The target was an antirestriction protein from Xenorhabdus: MPNNELIMLDSLALSVVFPDKTPLERLFLGFLLANTASTLCSDYQPEQWTSRQVSELLTYMVPTRAETYSVYLPVTQLTVTLSADAFGLAVTAIVSARIAVPDTQNEEQLS

The starting binder was an antibody Fv, its heavy chain (HC) and light chain (LC) each numbered sequentially: VH: QVQLVQSGAEVKKPGASVKVSCKASGYTFTDYNMHWVRQAPGQGLEWMGYINPFNGRTSYHQNFKDRVTMTRDTSISTAYMELSRLRSDDTAVYYCARGLDFNFPNSALAIWGQGTTVTVSS VL: DIVMSQSPSSLSASVGDRVTITCKSSQSVLHSQLGKSFLAWYQQKPGKSPKLLIYWADKLQSGVPDRFSGSGSGTDFTLTISSLQPEDFATYYCQQSLSGPTFGQGTKLEIK

Predicted starting complex, target first:
């Protein structure tokens, strides 16, 4: 299957983590989050995600299907076991970094 | 500037293999799937597959699954497509192409290489 | 595979004409959750790579002139050029990407 198939993420969680985004932009972020998770975790299956807020400055998505995930770390080229919390934080950080980078060839991605 | 630059033209005999390279620049290579599409002379476009450069995973069209291998070298931002057991009907221009979005919404192909002509003749 | 059928296979037109090209898929290419049809249009000139014009059936790619537009949903799609320019004589392809990507056979647009 192409990586275009989607599982609808909890829209409330996305609104908590990305409060300044439009509904369409959040739907894009849900796709990006799922694809990022699948890229990092080779046995990733579509699932529901929730939010966790640690502080006013730190809110992130957390997957709910398993307690741990096998995660590929490209810098070290190693696969490690992460908790759902750590995996969710890593995925959220990658997604947040990607949406902060301008893509002049794909301008609808720049907000 | 986002750019995909492919290796030069190849002439091969039936039964040989060909490996085409595609060097990416101007964007984060590991963030987007790299697709390969070919076009036989006077014909339309035929999707062959893609590679995720982040983890090396591939998805091949059934028609090529037994003969194609897609790889990448992230240290030089380069993707490769190798087609083995070449036949005369593999004569085509081979393109690499990158998706529009961080490879998640669909396979709309926004950035294309210049193409590599592969000629297979006895 | 989802089969993409384009019509016509070729046409001749003059500068300034309004041109329409159609594309029909053998199955719906609508992504039900996103509400977008995963349908793209490409332009290809002889000896050149394809150039993306339209994605999601009706969204204009950055840098593409606004005389190009796309419409349709599900299985039936149209590319329209509102006022044909000399640089628009090319072959046009539709492509679905809801599943493994497939292209239409192409429509050659020639100068009359």
């Amino acid at each position: 299957m192409p990586n275009n198939e989607l599982i609808m993420l909890d829209s409330l969680a996305l609104s908590v983590v990305f409060p300044d985004k439009t509904p369409l932009e959040r739907l894009f972020l849900g796709f990006l989050l799922a694809n990022t998770a699948s890229t990092l975790c080779s046995d990733y299956q579509p699932e529901q995600w929730t939010s966790r807020q640690v502080s006013e400055l730190l809110t992130y998505m957390v997957p709910t299907r398993a307690e741990t995930y096998s995660v590929y770390l490209p810098v070290t080229q190693l696969t490690v076991t992460l908790s759902a919390d750590a995996f969710g934080l890593a995925v959220t950080a990658i997604v947040s970094a990607r949406i902060a980078v301008p893509d002049t060839q794909n301008e609808e991605q720049l907000s | 500037q986002v750019q995909l630059v492919q290796s030069g033209a190849e002439v091969k005999k039936p039964g040989a293999s060909v490996k085409v390279s595609c060097k990416a620049s101007g964007y984060t290579f590991t963030d987007y799937n790299m697709h390969w599409v070919r076009q036989a002379p006077g014909q339309g476009l035929e999707w062959m597959g893609y590679i995720n450069p982040f983890n090396g995973r591939t998805s091949y069209h059934q028609n090529f699954k037994d003969r194609v291998t897609m790889t990448r070298d992230t240290s030089i931002s380069t993707a490769y497509m190798e087609l083995s057991r070449l036949r005369s009907d593999d004569t085509a221009v081979y393109y690499c192409a990158r998706g529009l979005d961080f490879n998640f919404p669909n396979s709309a192909l926004a950035i294309w290489g210049q193409g590599t002509t592969v000629t297979v003749s006895s | 595979d989802i089969v993409m059928s384009q019509s016509p296979s070729s046409l001749s037109a003059s500068v300034g004409d309004r041109v329409t090209i159609t594309c029909k898929s053998s199955q719906s290419v609508l992504h039900s959750q996103l509400g977008k049809s995963f349908l793209a249009w490409y332009q290809q000139k002889p000896g050149k790579s394809p150039k993306l014009l339209i994605y999601w059936a009706d969204k204009l790619q950055s840098g593409v002139p606004d005389r190009f537009s796309g419409s349709g949903s599900g299985t039936d799609f149209t590319l329209t050029i509102s006022s044909l320019q000399p640089e628009d004589f090319a072959t046009y392809y539709c492509q679905q990407s809801l599943s493994g990507p497939t292209f239409g056979q192409g429509t050659k647009l020639e100068i009359k």

All structures and effects described here were computed, and none was confirmed by experiment.

Swapping in HC N52D and LC H31I gave a far weaker predicted binder. In the starting parent, HC Asn52 in CDR-H2 hydrogen-bonded to target Thr39, and LC His31 in CDR-L1 lay against target Leu6 and Phe31. The mutant could not be placed reliably, so the new charge, the lost ring or both may have been responsible.

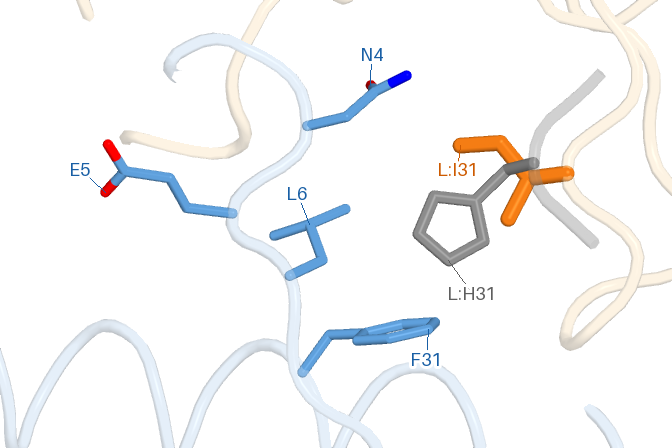
LC H31I near target Leu6 and Phe31, with the old side chain gray, the new one orange and target residues blue. These views use one predicted model apiece and draw its polar contacts as dashes; the text follows the consensus of the predictions, so the two can differ.

The read on LC H31I with LC G100P was a probable large loss in predicted affinity. LC Gly100 in CDR-L3 had made no lasting contact, and the mutant had no dependable pose. Two poor mutants now shared H31I, which cast suspicion on replacing the flat histidine ring with a branched side chain.

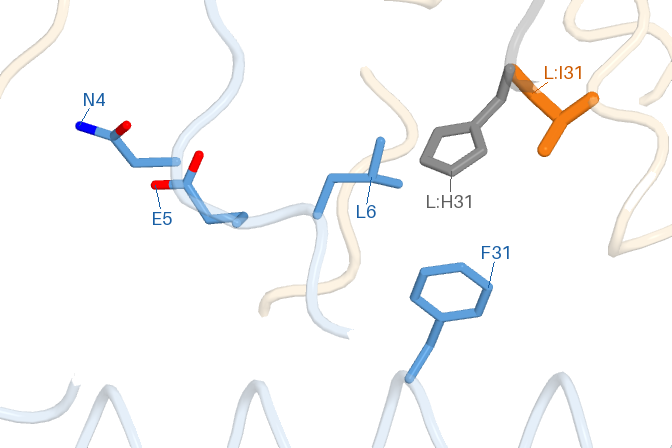
LC H31I beside target Asn4, Glu5, Leu6 and Phe31.

With HC D101F and HC F104M, both in CDR-H3, the predicted affinity rose. HC Asp101 had lacked a regular partner, whereas the new phenylalanine packed against target Phe28. HC Met104 kept its predecessor's contacts with target Phe28 and Phe31 and added Leu32. Elsewhere, HC Asn106 gained a hydrogen bond to target Asn4, and LC His31 left target Phe31. Fuller coverage of this hydrophobic helical surface plausibly helped, and both mutations passed into the new parent.

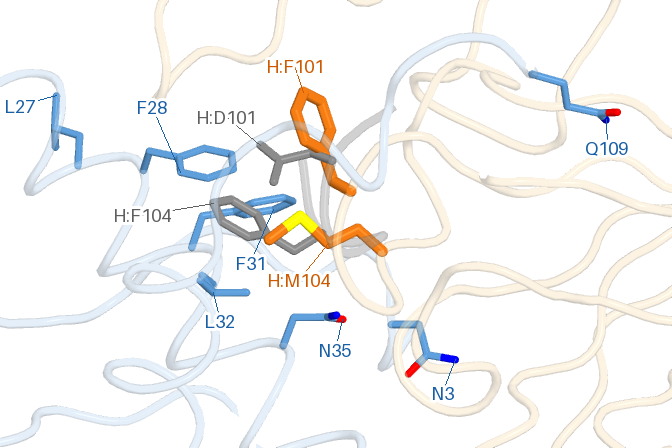
HC D101F and F104M with target Phe28, Phe31 and Leu32.

With HC F101P and LC S32Y, modelled binding came out far weaker than for the parent, and no reliable pose emerged. Proline removed the ring that had met target Phe28 and may also have distorted CDR-H3. LC Ser32 had made no stable contact, but a bulky tyrosine there could have crowded CDR-L1.

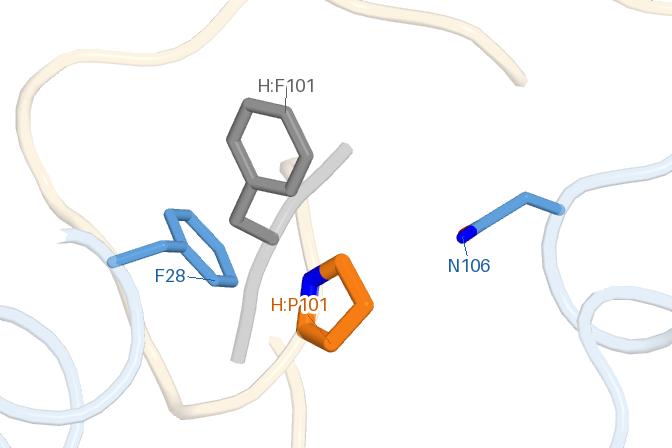
HC F101P laid onto the parent's pose, with target Phe28 and Asn106.

For the HC T28S and HC N103S mutant, the interface was predicted to bind far worse, and its geometry was uncertain. HC Thr28 in CDR-H1 had no consistent partner. HC Asn103 in CDR-H3 had hydrogen-bonded to target Arg98 and, through its backbone, to target Asn35, so shortening it seemed the likelier cause.

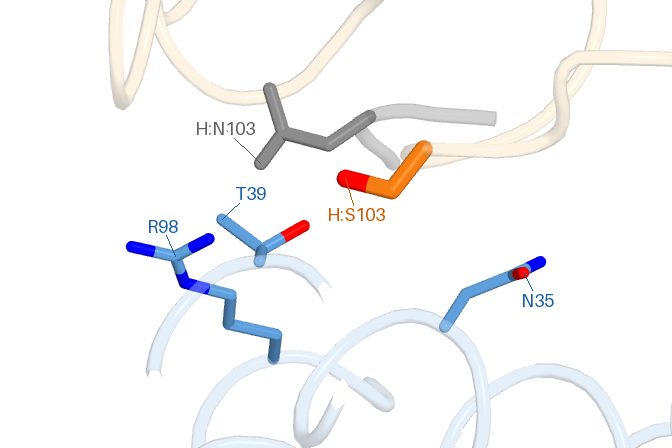
HC N103S among target Asn35, Thr39 and Arg98.

Swapping in HC D31S and LC W56S left a much weaker binder in the prediction, without a trustworthy pose. HC Asp31 in CDR-H1 had formed a salt bridge with target Arg98, and LC Trp56 in CDR-L2 had rested on target Phe28. Serine offered neither the charge nor the broad aromatic face, and either loss could have mattered.

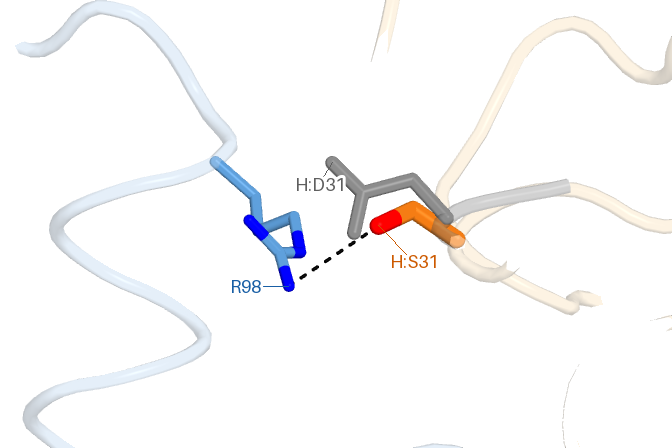
HC D31S beside target Arg98.

HC L100G with HC M104L read as a probable loss in computed affinity. In CDR-H3, glycine gave up the contact of HC Leu100 with target Asn106, while HC Leu104 kept target Phe28 and Leu32 but traded Phe31 for Asn35. The binder shifted, and HC Phe101 lost its hold on target Phe28. A looser loop may have covered the hydrophobic patch less well.

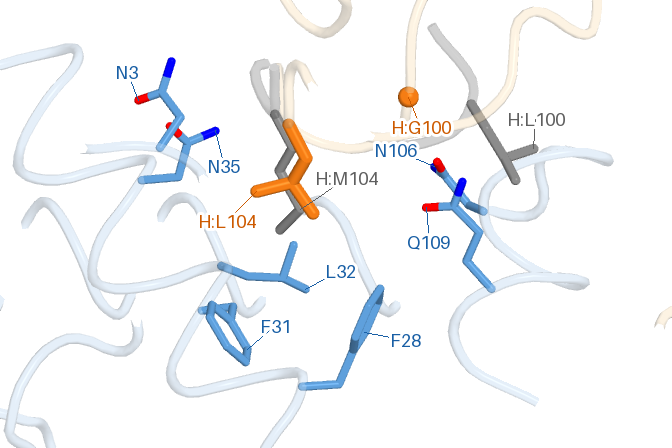
HC L100G and M104L with target Phe28, Phe31, Leu32, Asn35 and Asn106.

With HC F102L and LC L34R, the expected affinity fell steeply, and the binder could not be positioned with confidence. HC Phe102 in CDR-H3 had touched target Ile94 and Arg98, while LC Leu34 in CDR-L1 had nestled among target Leu27, Phe28 and Phe31. Burying a charge there was probably costly, although the lost ring may have contributed.

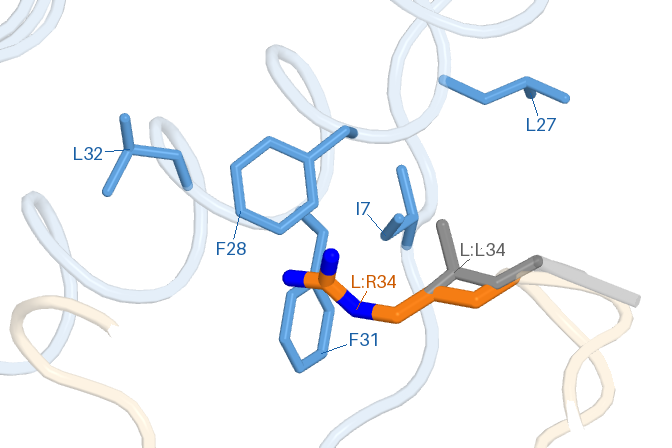
LC L34R laid onto the parent's pose, with target Leu27, Phe28 and Phe31.

With HC N55L and HC R98L, predicted binding came out far below the parent's, with no settled pose. HC Asn55 in CDR-H2 had hydrogen-bonded to the backbone of target Thr39 and touched target Tyr72. HC Arg98 in CDR-H3 had bonded to the backbone of target Gln105. Leucine side chains could supply neither bond, which may explain the drop.

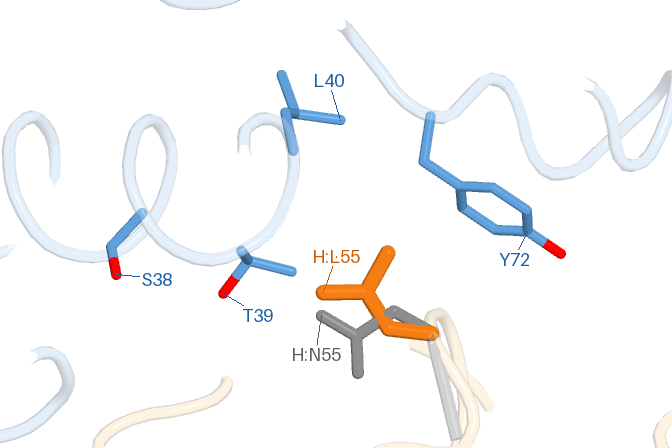
HC N55L laid onto the parent's pose, with target Thr39 and Tyr72.

For the HC R98L and HC N106D mutant, the modelled interface bound worse. These CDR-H3 positions lost their hydrogen bonds to target Gln105 and Asn4, respectively, and the binder adopted a different pose. Neither new residue found a lasting partner, suggesting that polar contacts had been surrendered without compensation.

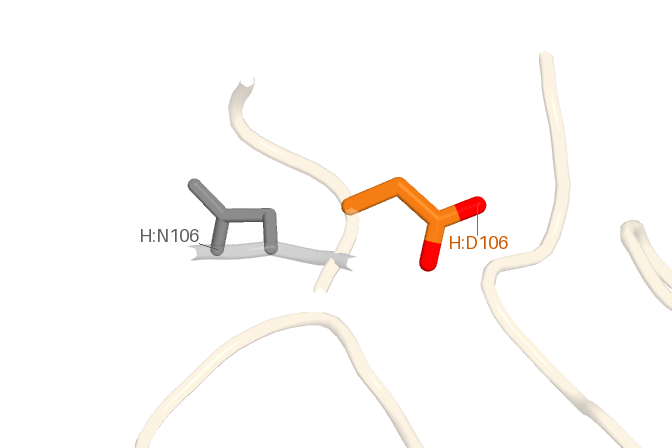
HC N106D with the parent laid onto the mutant's pose and no target residue near enough to draw.

Swapping in HC R98T and LC Q33Y produced a far weaker predicted binder of uncertain placement. Threonine was probably too short to reach the backbone of target Gln105, and tyrosine may have fitted poorly where LC Gln33 in CDR-L1 had met target Leu6 and Ile7. Every mutant lacking HC Arg98 had fared worse, though each carried a second mutation.

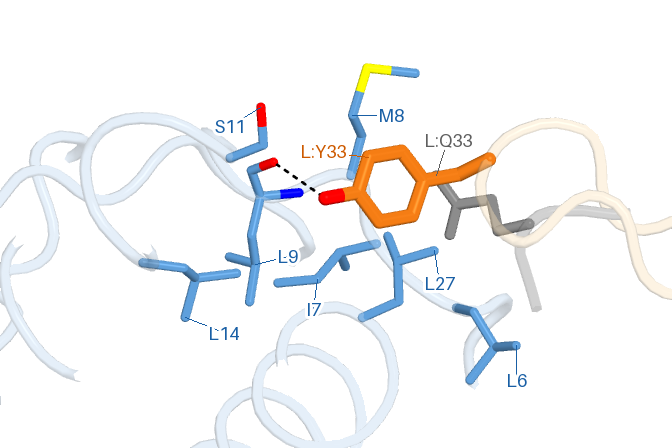
LC Q33Y near target Leu6, Ile7 and Met8.

The read on HC M104F with LC G100P was a probable large gain in predicted affinity. The restored HC Phe104 contacted target Phe28 and Leu32, whereas methionine had also reached Phe31. As the pose shifted, LC His31 and Gln33 picked up target Phe31, and HC Arg57 released target Thr39 and Ser42. LC Pro100, like the glycine before it, made no persistent contact, so any benefit from it was presumably indirect, perhaps through a stiffer CDR-L3. Both mutations were carried forward, and the tolerance of proline here pointed further to LC H31I as the earlier liability.

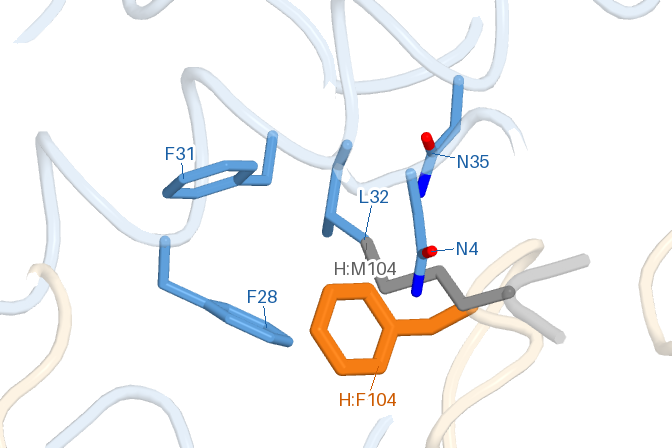
HC M104F with target Phe28, Phe31 and Leu32.

With HC S59T and HC F102Y, the computed affinity rose. HC Thr59 in CDR-H2 touched target Met1, where serine had made no regular contact. HC Tyr102 stayed against target Arg98, exchanged target Ile94 for Leu32 and hydrogen-bonded to target Thr36. A ring bearing a hydroxyl seemed to suit this partly polar site, though neither mutation was tested alone. This mutant became the parent.

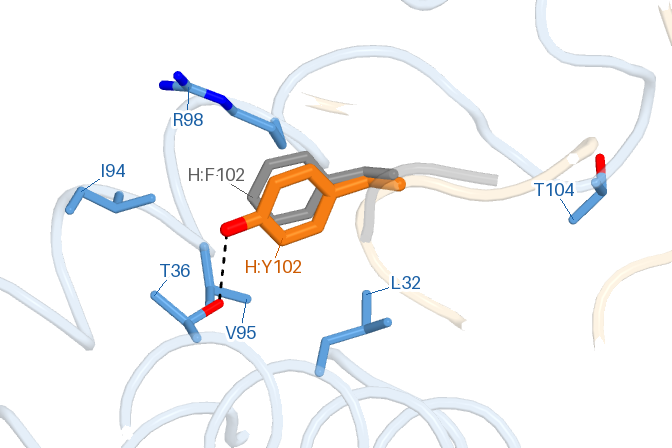
HC F102Y among target Leu32, Thr36, Ile94 and Arg98.

With HC G26R and HC Y32L, modelled binding came out weaker than for the parent. Neither CDR-H1 position engaged the target consistently before or after mutation, so the contacts did not explain the loss.

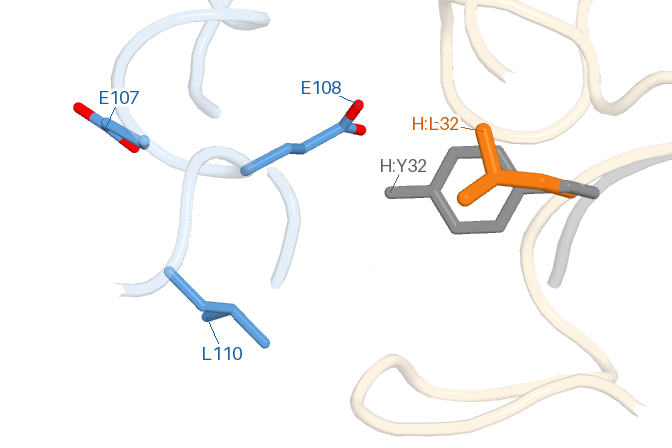
HC Y32L near target Glu107, Glu108 and Leu110.

For the HC N55S and HC N106L mutant, the interface was predicted to bind far worse. The two asparagines had hydrogen-bonded to the backbones of target Thr39 and Asn4, respectively. In the shifted pose, HC Ser55 only grazed target Thr39, and HC Leu106 merely brushed target Asn3 and Asn4. Serine presumably lacked the reach, and leucine the polar group.

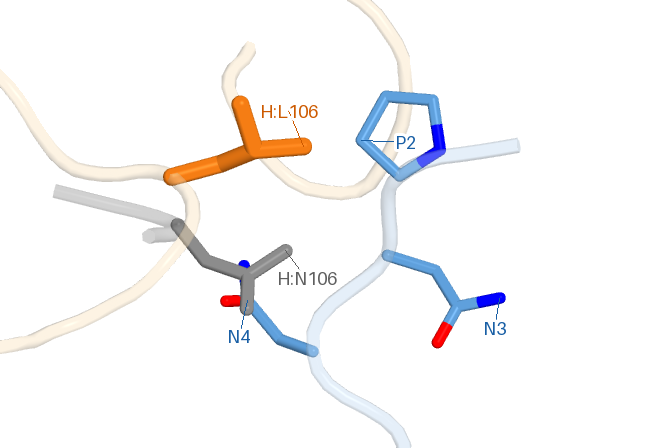
HC N106L beside target Pro2, Asn3 and Asn4.

Swapping in HC N52G and HC F54D made a much weaker predicted binder. Glycine lost the hydrogen bond to target Thr39. HC Phe54 in CDR-H2 had spanned target Thr39, Leu40, Tyr72 and Pro74, but aspartate retained only Thr39 and Pro74. A small, charged side chain probably matched this largely nonpolar site poorly.

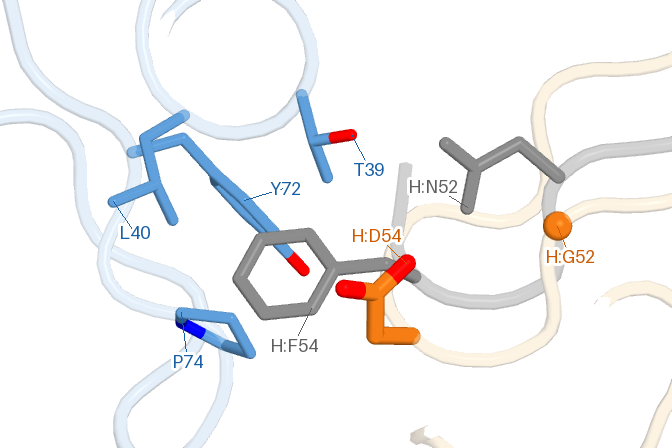
HC N52G and F54D with target Thr39, Leu40, Tyr72 and Pro74.

The best design overall carried HC S59T, HC D101F, HC F102Y and LC G100P, with HC Phe104 as at the start. Its interface was confidently modelled, and it was predicted to bind far better than the starting Fv.

Its sequence was: VH: QVQLVQSGAEVKKPGASVKVSCKASGYTFTDYNMHWVRQAPGQGLEWMGYINPFNGRTTYHQNFKDRVTMTRDTSISTAYMELSRLRSDDTAVYYCARGLFYNFPNSALAIWGQGTTVTVSS VL: DIVMSQSPSSLSASVGDRVTITCKSSQSVLHSQLGKSFLAWYQQKPGKSPKLLIYWADKLQSGVPDRFSGSGSGTDFTLTISSLQPEDFATYYCQQSLSPPTFGQGTKLEIK

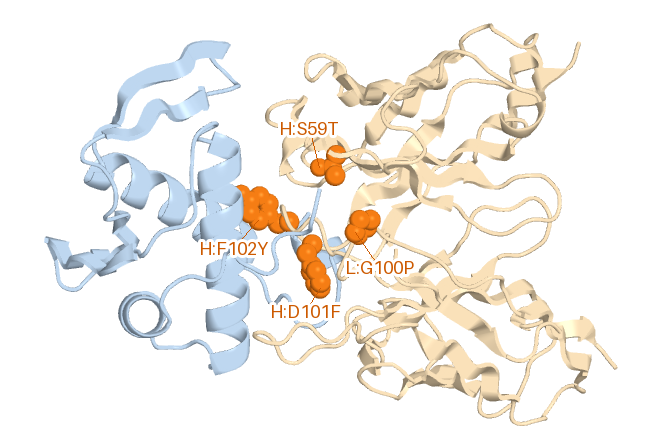
The whole final complex, with the target pale blue, the binder pale orange and side chains that differ from the start as orange spheres.

Taken together, the predictions favored hydrophobic, mostly aromatic cover for the helical patch of target Leu27, Phe28, Phe31 and Leu32. HC Phe101 and Phe104 supplied it alongside LC His31, Gln33, Leu34 and Trp56. HC Tyr102 combined packing with a hydrogen bond to target Thr36, and HC Phe54 placed another ring against target Leu40, Tyr72 and Pro74.

Around those rings, the favored designs kept an acid at HC 31 for target Arg98, and asparagines at HC 52, 55, 103 and 106 for hydrogen bonds to target Thr39, Asn35 and Asn4. Threonine at HC 59 and proline at LC 100 accompanied gains.

The predictions disfavored placing charge against the nonpolar sites, shortening the asparagines or replacing their amides, putting glycine at HC 100 or proline at HC 101, and giving up LC His31 or HC Arg98. Because the mutations came in pairs, each single-residue preference remained an inference.